Nanobody variants against stage V sporulation protein S

The site on bacterial stage V sporulation protein S posed a mixed chemical problem. Its helices presented nonpolar side chains and exposed glycines, bordered by asparagines and charges of both signs. A nanobody had to cover the greasy surface while leaving the polar groups either partnered or in water.

Target sequence: METLKVSSKSNPNKVAGAIVGSLNKNEKLEIQAIGAGAVNQASKALAVARRFLAEEGKDLYAVPGFIEVEIDGETRTGITFRVYLTKKKAE

Starting nanobody: QLQLVESGGGLVQAGGSLRLSCTASGSTVLMGWFRQGPGKEREFVAYILVESGSIYYADSVKGRFTISRDNAKNTLYLQMNSLKSEDTAVYYCAALGADDDYRTVWGKGTRVTVSS

Folding the sequences together gives this model.
Amino acid sequence: METLKVSSKSNPNKVAGAIVGSLNKNEKLEIQAIGAGAVNQASKALAVARRFLAEEGKDLYAVPGFIEVEIDGETRTGITFRVYLTKKKAE
Amino acid sequence: QLQLVESGGGLVQAGGSLRLSCTASGSTVLMGWFRQGPGKEREFVAYILVESGSIYYADSVKGRFTISRDNAKNTLYLQMNSLKSEDTAVYYCAALGADDDYRTVWGKGTRVTVSS
Repeated sequence: METLKVSSKSNPNKVAGAIVGSLNKNEKLEIQAIGAGAVNQASKALAVARRFLAEEGKDLYAVPGFIEVEIDGETRTGITFRVYLTKKKAE
Repeated sequence: QLQLVESGGGLVQAGGSLRLSCTASGSTVLMGWFRQGPGKEREFVAYILVESGSIYYADSVKGRFTISRDNAKNTLYLQMNSLKSEDTAVYYCAALGADDDYRTVWGKGTRVTVSS
């Protein structure tokens, strides 16, 4: 499973391109975001990726989770998104 | 605001080749090609991540089409070889810009007709 690390300074369109590319290759992906700004950029990237995938008749869904990392002996909690490729549903 | 201009469409016999171009008016982070054939939904053809150079193709065109980009000219290319009648479509250039506009930008399209 490919992992994308997102920061508060990440460009959502660039991250969206990586999401689409990874899903078309592996059908699943994990995003890691530490801090509120990073989560915001990741969420925007997921939304942009959905718009792009819709043009291919596809969609995605993301399942949030927690990740803990240790930096200099301190544990920090971040957010993961496990992202899965799916087909666009007709209504 | 980002604009895309395609060119290179035309009439070509099956088995032939054609090269499409798309020039962008500003910075992009992703550029690609989509197409819409008669009576069909628009479908993905290929795209390239501008920074990494990573390339992705639809299964239907792998081995026959090559996407490339000239960074100096801000121009995306699609080399189409071994063309089939099923490749007949309007081909659209698409891009995601480098700014905070999260909309996909589309060109007006260039028509490709593959005859028997």

Every structure and binding effect described here was computed, not measured. Numbering is sequential along each chain and follows no antibody scheme. All mutations were in the nanobody, and each variant was made from, and compared with, the best design so far.

Variant 1. D101N improved predicted binding and was kept. The nanobody's backbone here hydrogen-bonded to target N13 both before and after, while its R103 came near the like charge of target R51. These contacts did not explain the gain from removing the acid.

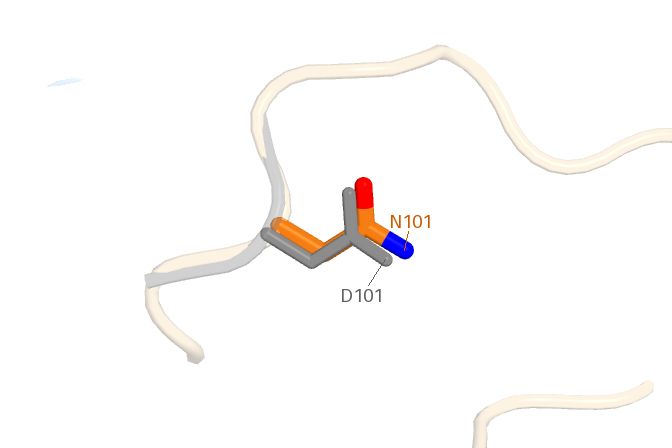
D101N, with the old side chain gray and the new one orange; target residues, blue in the close-ups, are too distant to appear here. Each close-up shows one of several predicted models, with close polar atoms joined by dashes; only those that persist from model to model count as bonds in the text.

Variant 2. L96F was strongly disfavored by the calculation. Leucine had rested against target N13 and V48, whereas phenylalanine left the complex without a reliable model. The space probably could not take a larger, rigid ring.

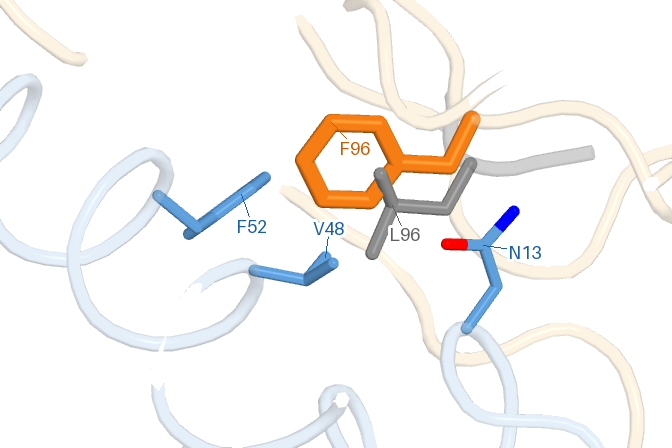
L96F with target N13, V48 and F52.

Variant 3. R103D left predicted binding essentially unchanged and was not kept. Arginine had sat near the positive target R51, and aspartate formed a salt bridge with it. The cost of drawing charges out of water may have offset the better pairing.

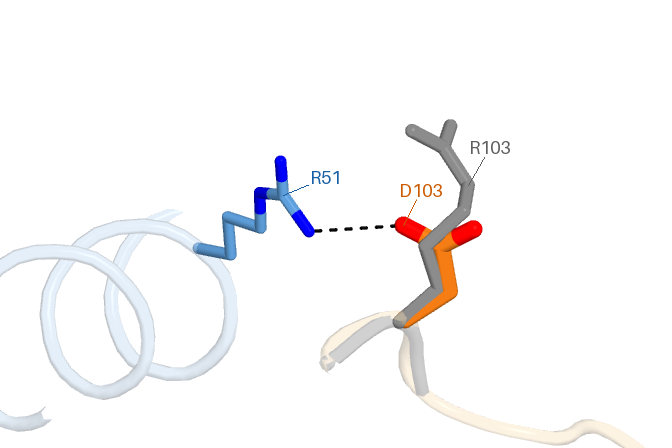
R103D with target R51.

Variant 4. L30D was expected to be a much weaker binder. Leucine had lain against target F52, and the variant could not be placed with confidence. A carboxylate was presumably a poor neighbor for that nonpolar ring.

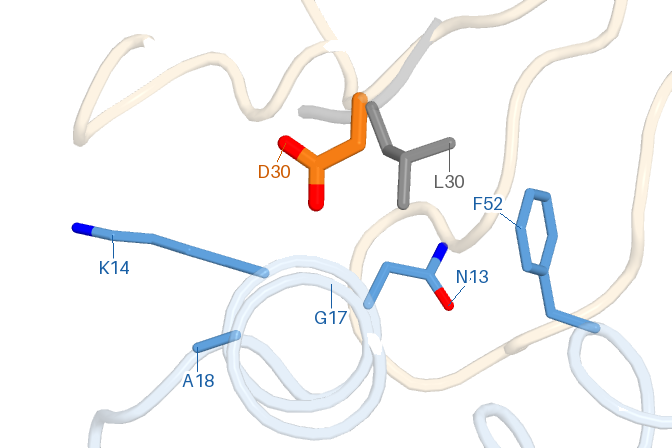
L30D, laid onto the earlier design's pose, with target N13, K14, G17, A18 and F52.

Variant 5. V29N had a large negative predicted effect. Valine had nestled against target N13 and K14, but asparagine gave no dependable arrangement. Even polar residues offer carbon surface, which may have been what valine used.

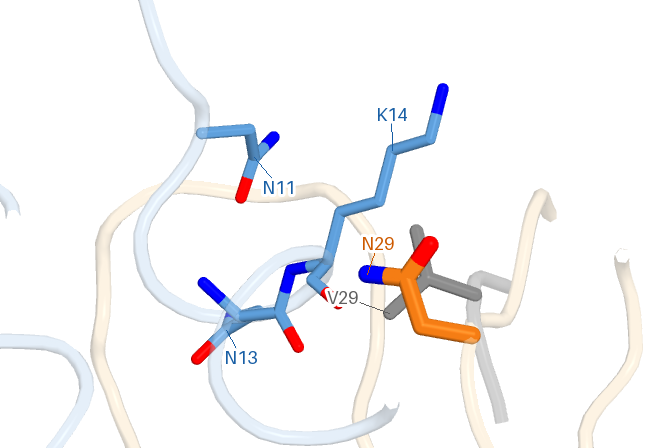
V29N with target N11, N13 and K14.

Variant 6. L49W was far inferior by the score. Leucine had covered target G17, where the lack of a side chain exposes the helix backbone. With tryptophan the binding geometry became uncertain, suggesting too much bulk so near the helix.

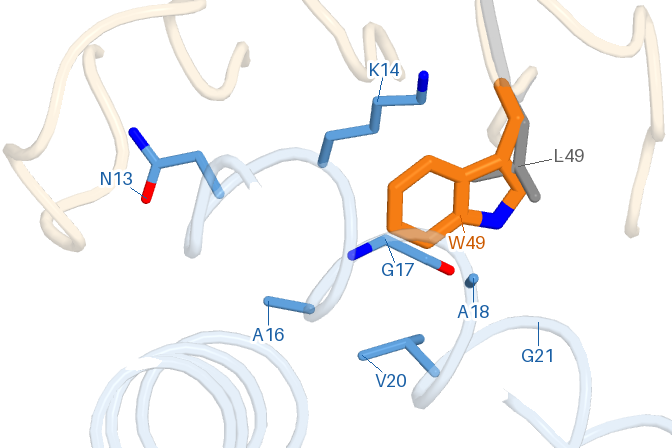
L49W, laid onto the earlier design's pose, with target residues including G17, V20 and G21.

Variant 7. G97L sharply reduced predicted binding. The glycine backbone had hydrogen-bonded to target N13, and no trustworthy complex emerged with leucine. The loop may have needed glycine's small size or unusual backbone freedom.

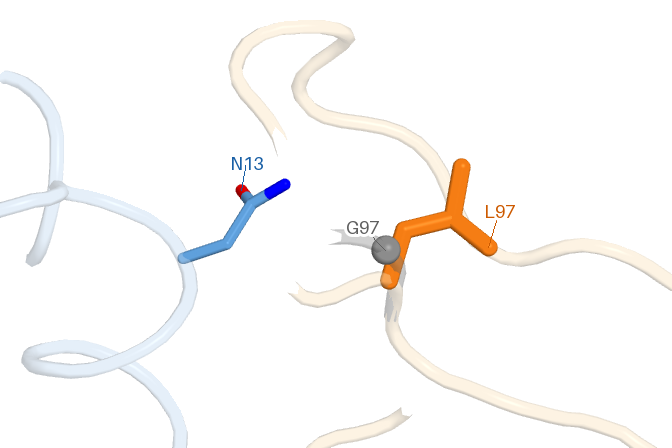
G97L with target N13.

Variant 8. Y47N was favored by the calculation and carried forward. Tyrosine had contacted target V20 and F52 and hydrogen-bonded to N24 and the V20 backbone, whereas asparagine bonded to target E56. Nanobody L30 now reached target G17 and V20, and nanobody F34 reached target E56, although the nanobody's Y56 and L96 lost their respective contacts with target G21 and N13. The smaller residue may have let the surfaces settle differently.

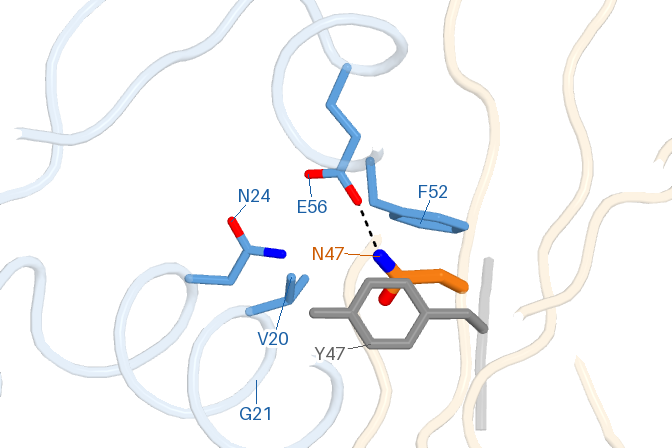
Y47N with target V20, G21, N24, F52 and E56.

Variant 9. L30I, Y56F and R103D together had a positive predicted effect, and all were kept. Isoleucine preserved the contacts with target G17, V20 and F52. Phenylalanine stayed against target N24 but lacked tyrosine's hydrogen bond to target K58, and aspartate turned a like-charge approach to target R51 into a salt bridge. Nanobody F34 left target F52, and nanobody A98 lost its backbone bond to target N11. No single mutation could be credited, and R103D alone had earlier been neutral.

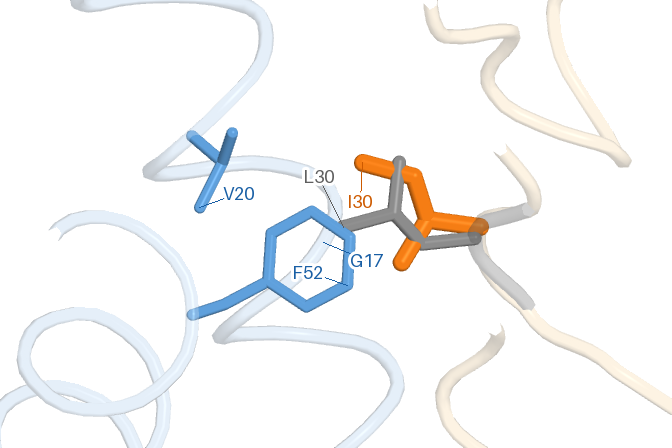
L30I with target G17, V20 and F52.

Variant 10. With T104W, predicted binding was greatly reduced. Threonine had leaned on target F52, while tryptophan found no lasting partner. Despite some new contacts elsewhere, the nanobody's I30, L49 and L96 came away from target V20, G21 and F52, respectively. The large ring probably disturbed the fit across the nonpolar patch.

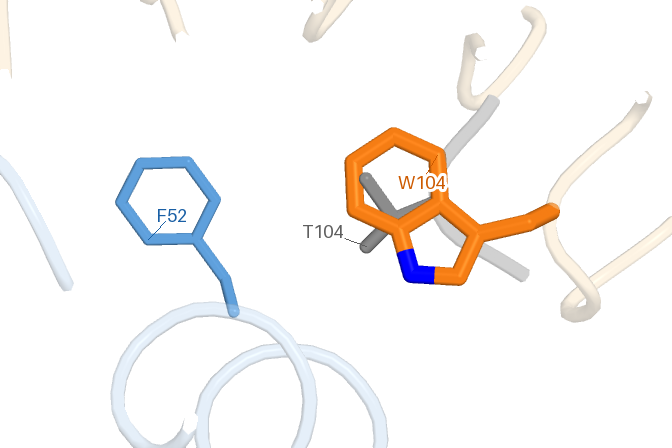
T104W with target F52.

Variant 11. L49Y was inferior by the score. Leucine had spanned target G17 and G21, whereas tyrosine moved onto target V20 and hydrogen-bonded to target E56. Other contacts formed, but nanobody I30 lost target V20 and nanobody R42 lost its salt bridge to target E55. The ring seemed to gain its place at its neighbors' expense.

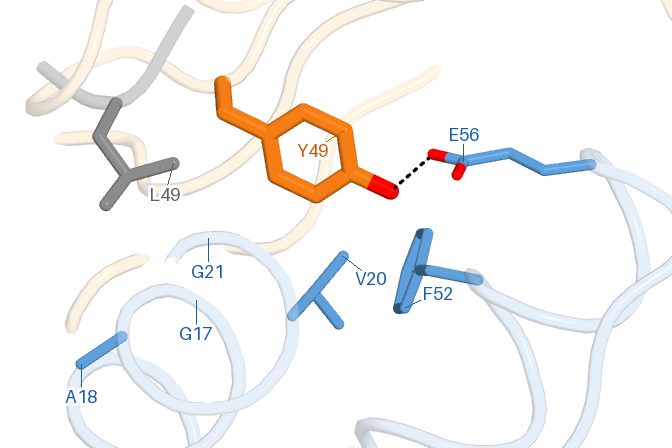
L49Y with target residues including G17, V20, G21 and E56.

Variant 12. D99Y was expected to be a weaker binder. The aspartate's backbone had hydrogen-bonded to target N11 and N13, while tyrosine only grazed target N11 and K14. Nanobody A98 regained its backbone bond to target N11, which suggested a shift in the loop that did not repay the loss.

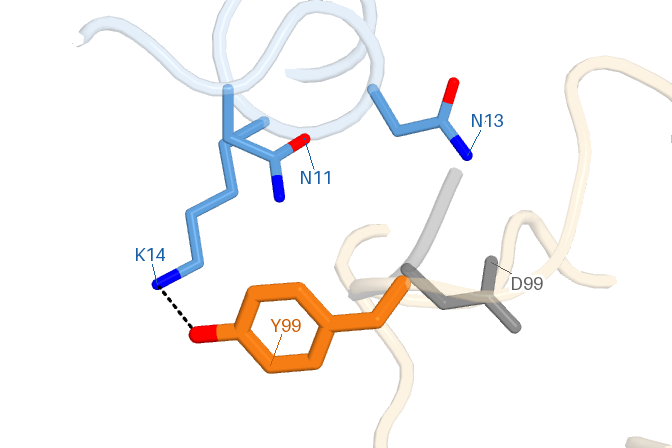
D99Y with target N11, N13 and K14.

Variant 13. N47Y was superior by the score and became the best design so far. Tyrosine kept a hydrogen bond to target E56, added one to N24, and lay across target V20, F52 and E56, while nanobody L49 loosened from target G17 and G21. This reversed the preference in variant 8. The mutations at nanobody positions 30, 56 and 103 had come in between, so the value of tyrosine apparently depended on its surroundings.

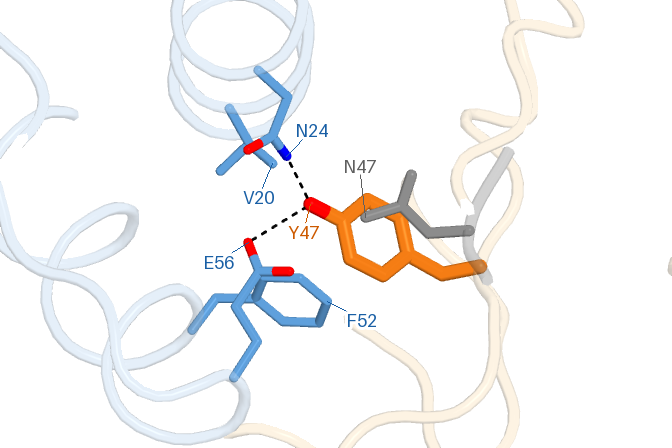
N47Y with target V20, N24, F52 and E56.

Variant 14. L49Y, now alongside nanobody Y47, was heavily disfavored by the calculation. Leucine had only brushed target G17 and G21, and tyrosine again reached target V20 and E56. As before, nanobody I30 lost target V20 and the salt bridge to target E55 broke, and this time nanobody F44 also left target E56. The two tyrosines may have competed for the same surface.

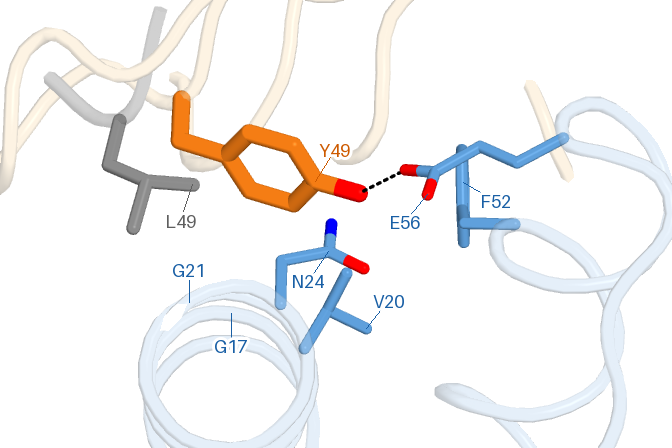
L49Y with target G17, V20, G21, N24, F52 and E56.

Variant 15. Y47M improved predicted binding and was retained. Methionine gave up tyrosine's hydrogen bonds but fitted against target V20, N24, F52 and E56. Nanobody L49 regained target G21, and nanobody T104 met target F52. A flexible, nonpolar chain plausibly filled this space while letting its neighbors close in.

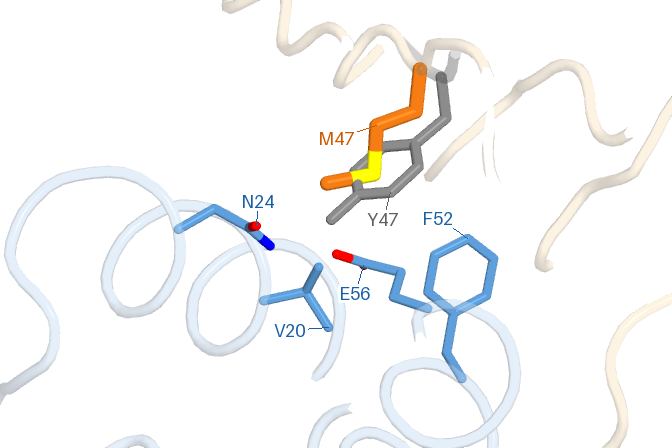
Y47M with target V20, N24, F52 and E56.

Variant 16. For D103Q, the predicted effect was negative. Neutral glutamine replaced the salt bridge to target R51 with a glancing contact, although nanobody Y102 gained a backbone bond to that arginine. The charge pair appeared useful in this setting, even though introducing it in variant 3 had made little difference.

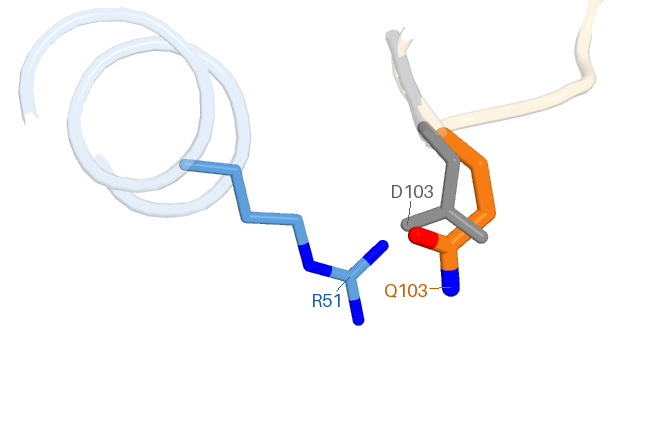
D103Q with target R51.

Variant 17. V29Y, Y102N and T104Y together were expected to give a far weaker binder. Nanobody Y29 added target N11 to valine's contacts with N13 and K14. Nanobody N102 stayed on target V48 and made a backbone bond to target R51, and nanobody Y104 touched target R51 as well as F52. Nanobody E51 also formed a salt bridge with target K14. These richer contacts did not explain the decline, and no one mutation could be blamed.

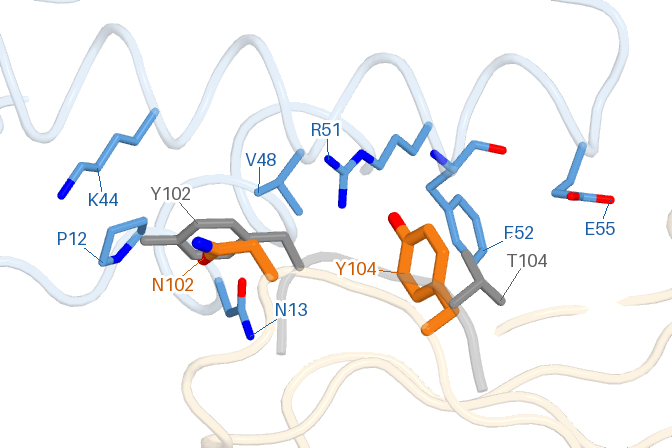
Y102N and T104Y with target residues including V48, R51 and F52.

The best design overall was variant 15, which differed from the start by L30I, Y47M, Y56F, D101N and R103D. It was far superior to the start by the score, and its interface was modelled with confidence.

Final nanobody: QLQLVESGGGLVQAGGSLRLSCTASGSTVIMGWFRQGPGKEREFVAMILVESGSIFYADSVKGRFTISRDNAKNTLYLQMNSLKSEDTAVYYCAALGADDNYDTVWGKGTRVTVSS

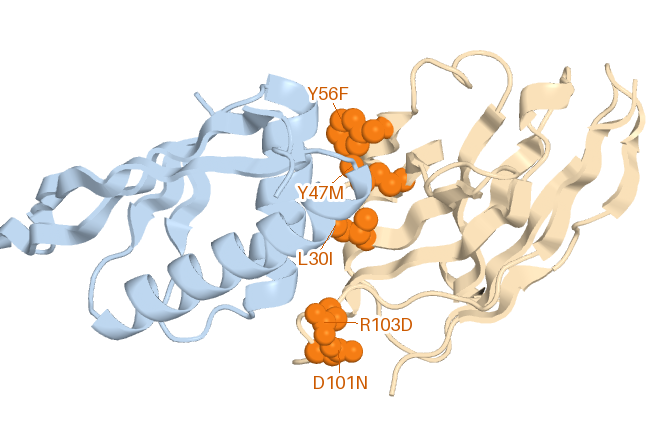
The final complex, with the target pale blue, the nanobody pale orange and the side chains that differ from the start as orange spheres.

The predictions favored moderately sized nonpolar side chains over the target's G17, V20, G21, V48 and F52, supplied by the nanobody's I30, M47, L49 and L96. Methionine fared best at position 47, though preferences there depended on context. Beside these, nanobody V29 covered target N13 and K14, F56 lay over target G21, N24 and K25, and the small T104 met target F52.

At the polar border, the favored design held target N13 through the backbone of nanobody G97, D99 and N101, with glycine preferred at 97 and a neutral amide at 101. It paired nanobody R42 with target E55, and nanobody D103 with target R51. The calculations argued against aromatic bulk at nanobody positions 49, 96, 99 and 104, leucine at 97, an acid at 30, an amide at 29, and neutralizing the acid at 103. Overall they favored a close fit that preserved neighboring contacts, and an added hydrogen bond was no guarantee of better predicted binding.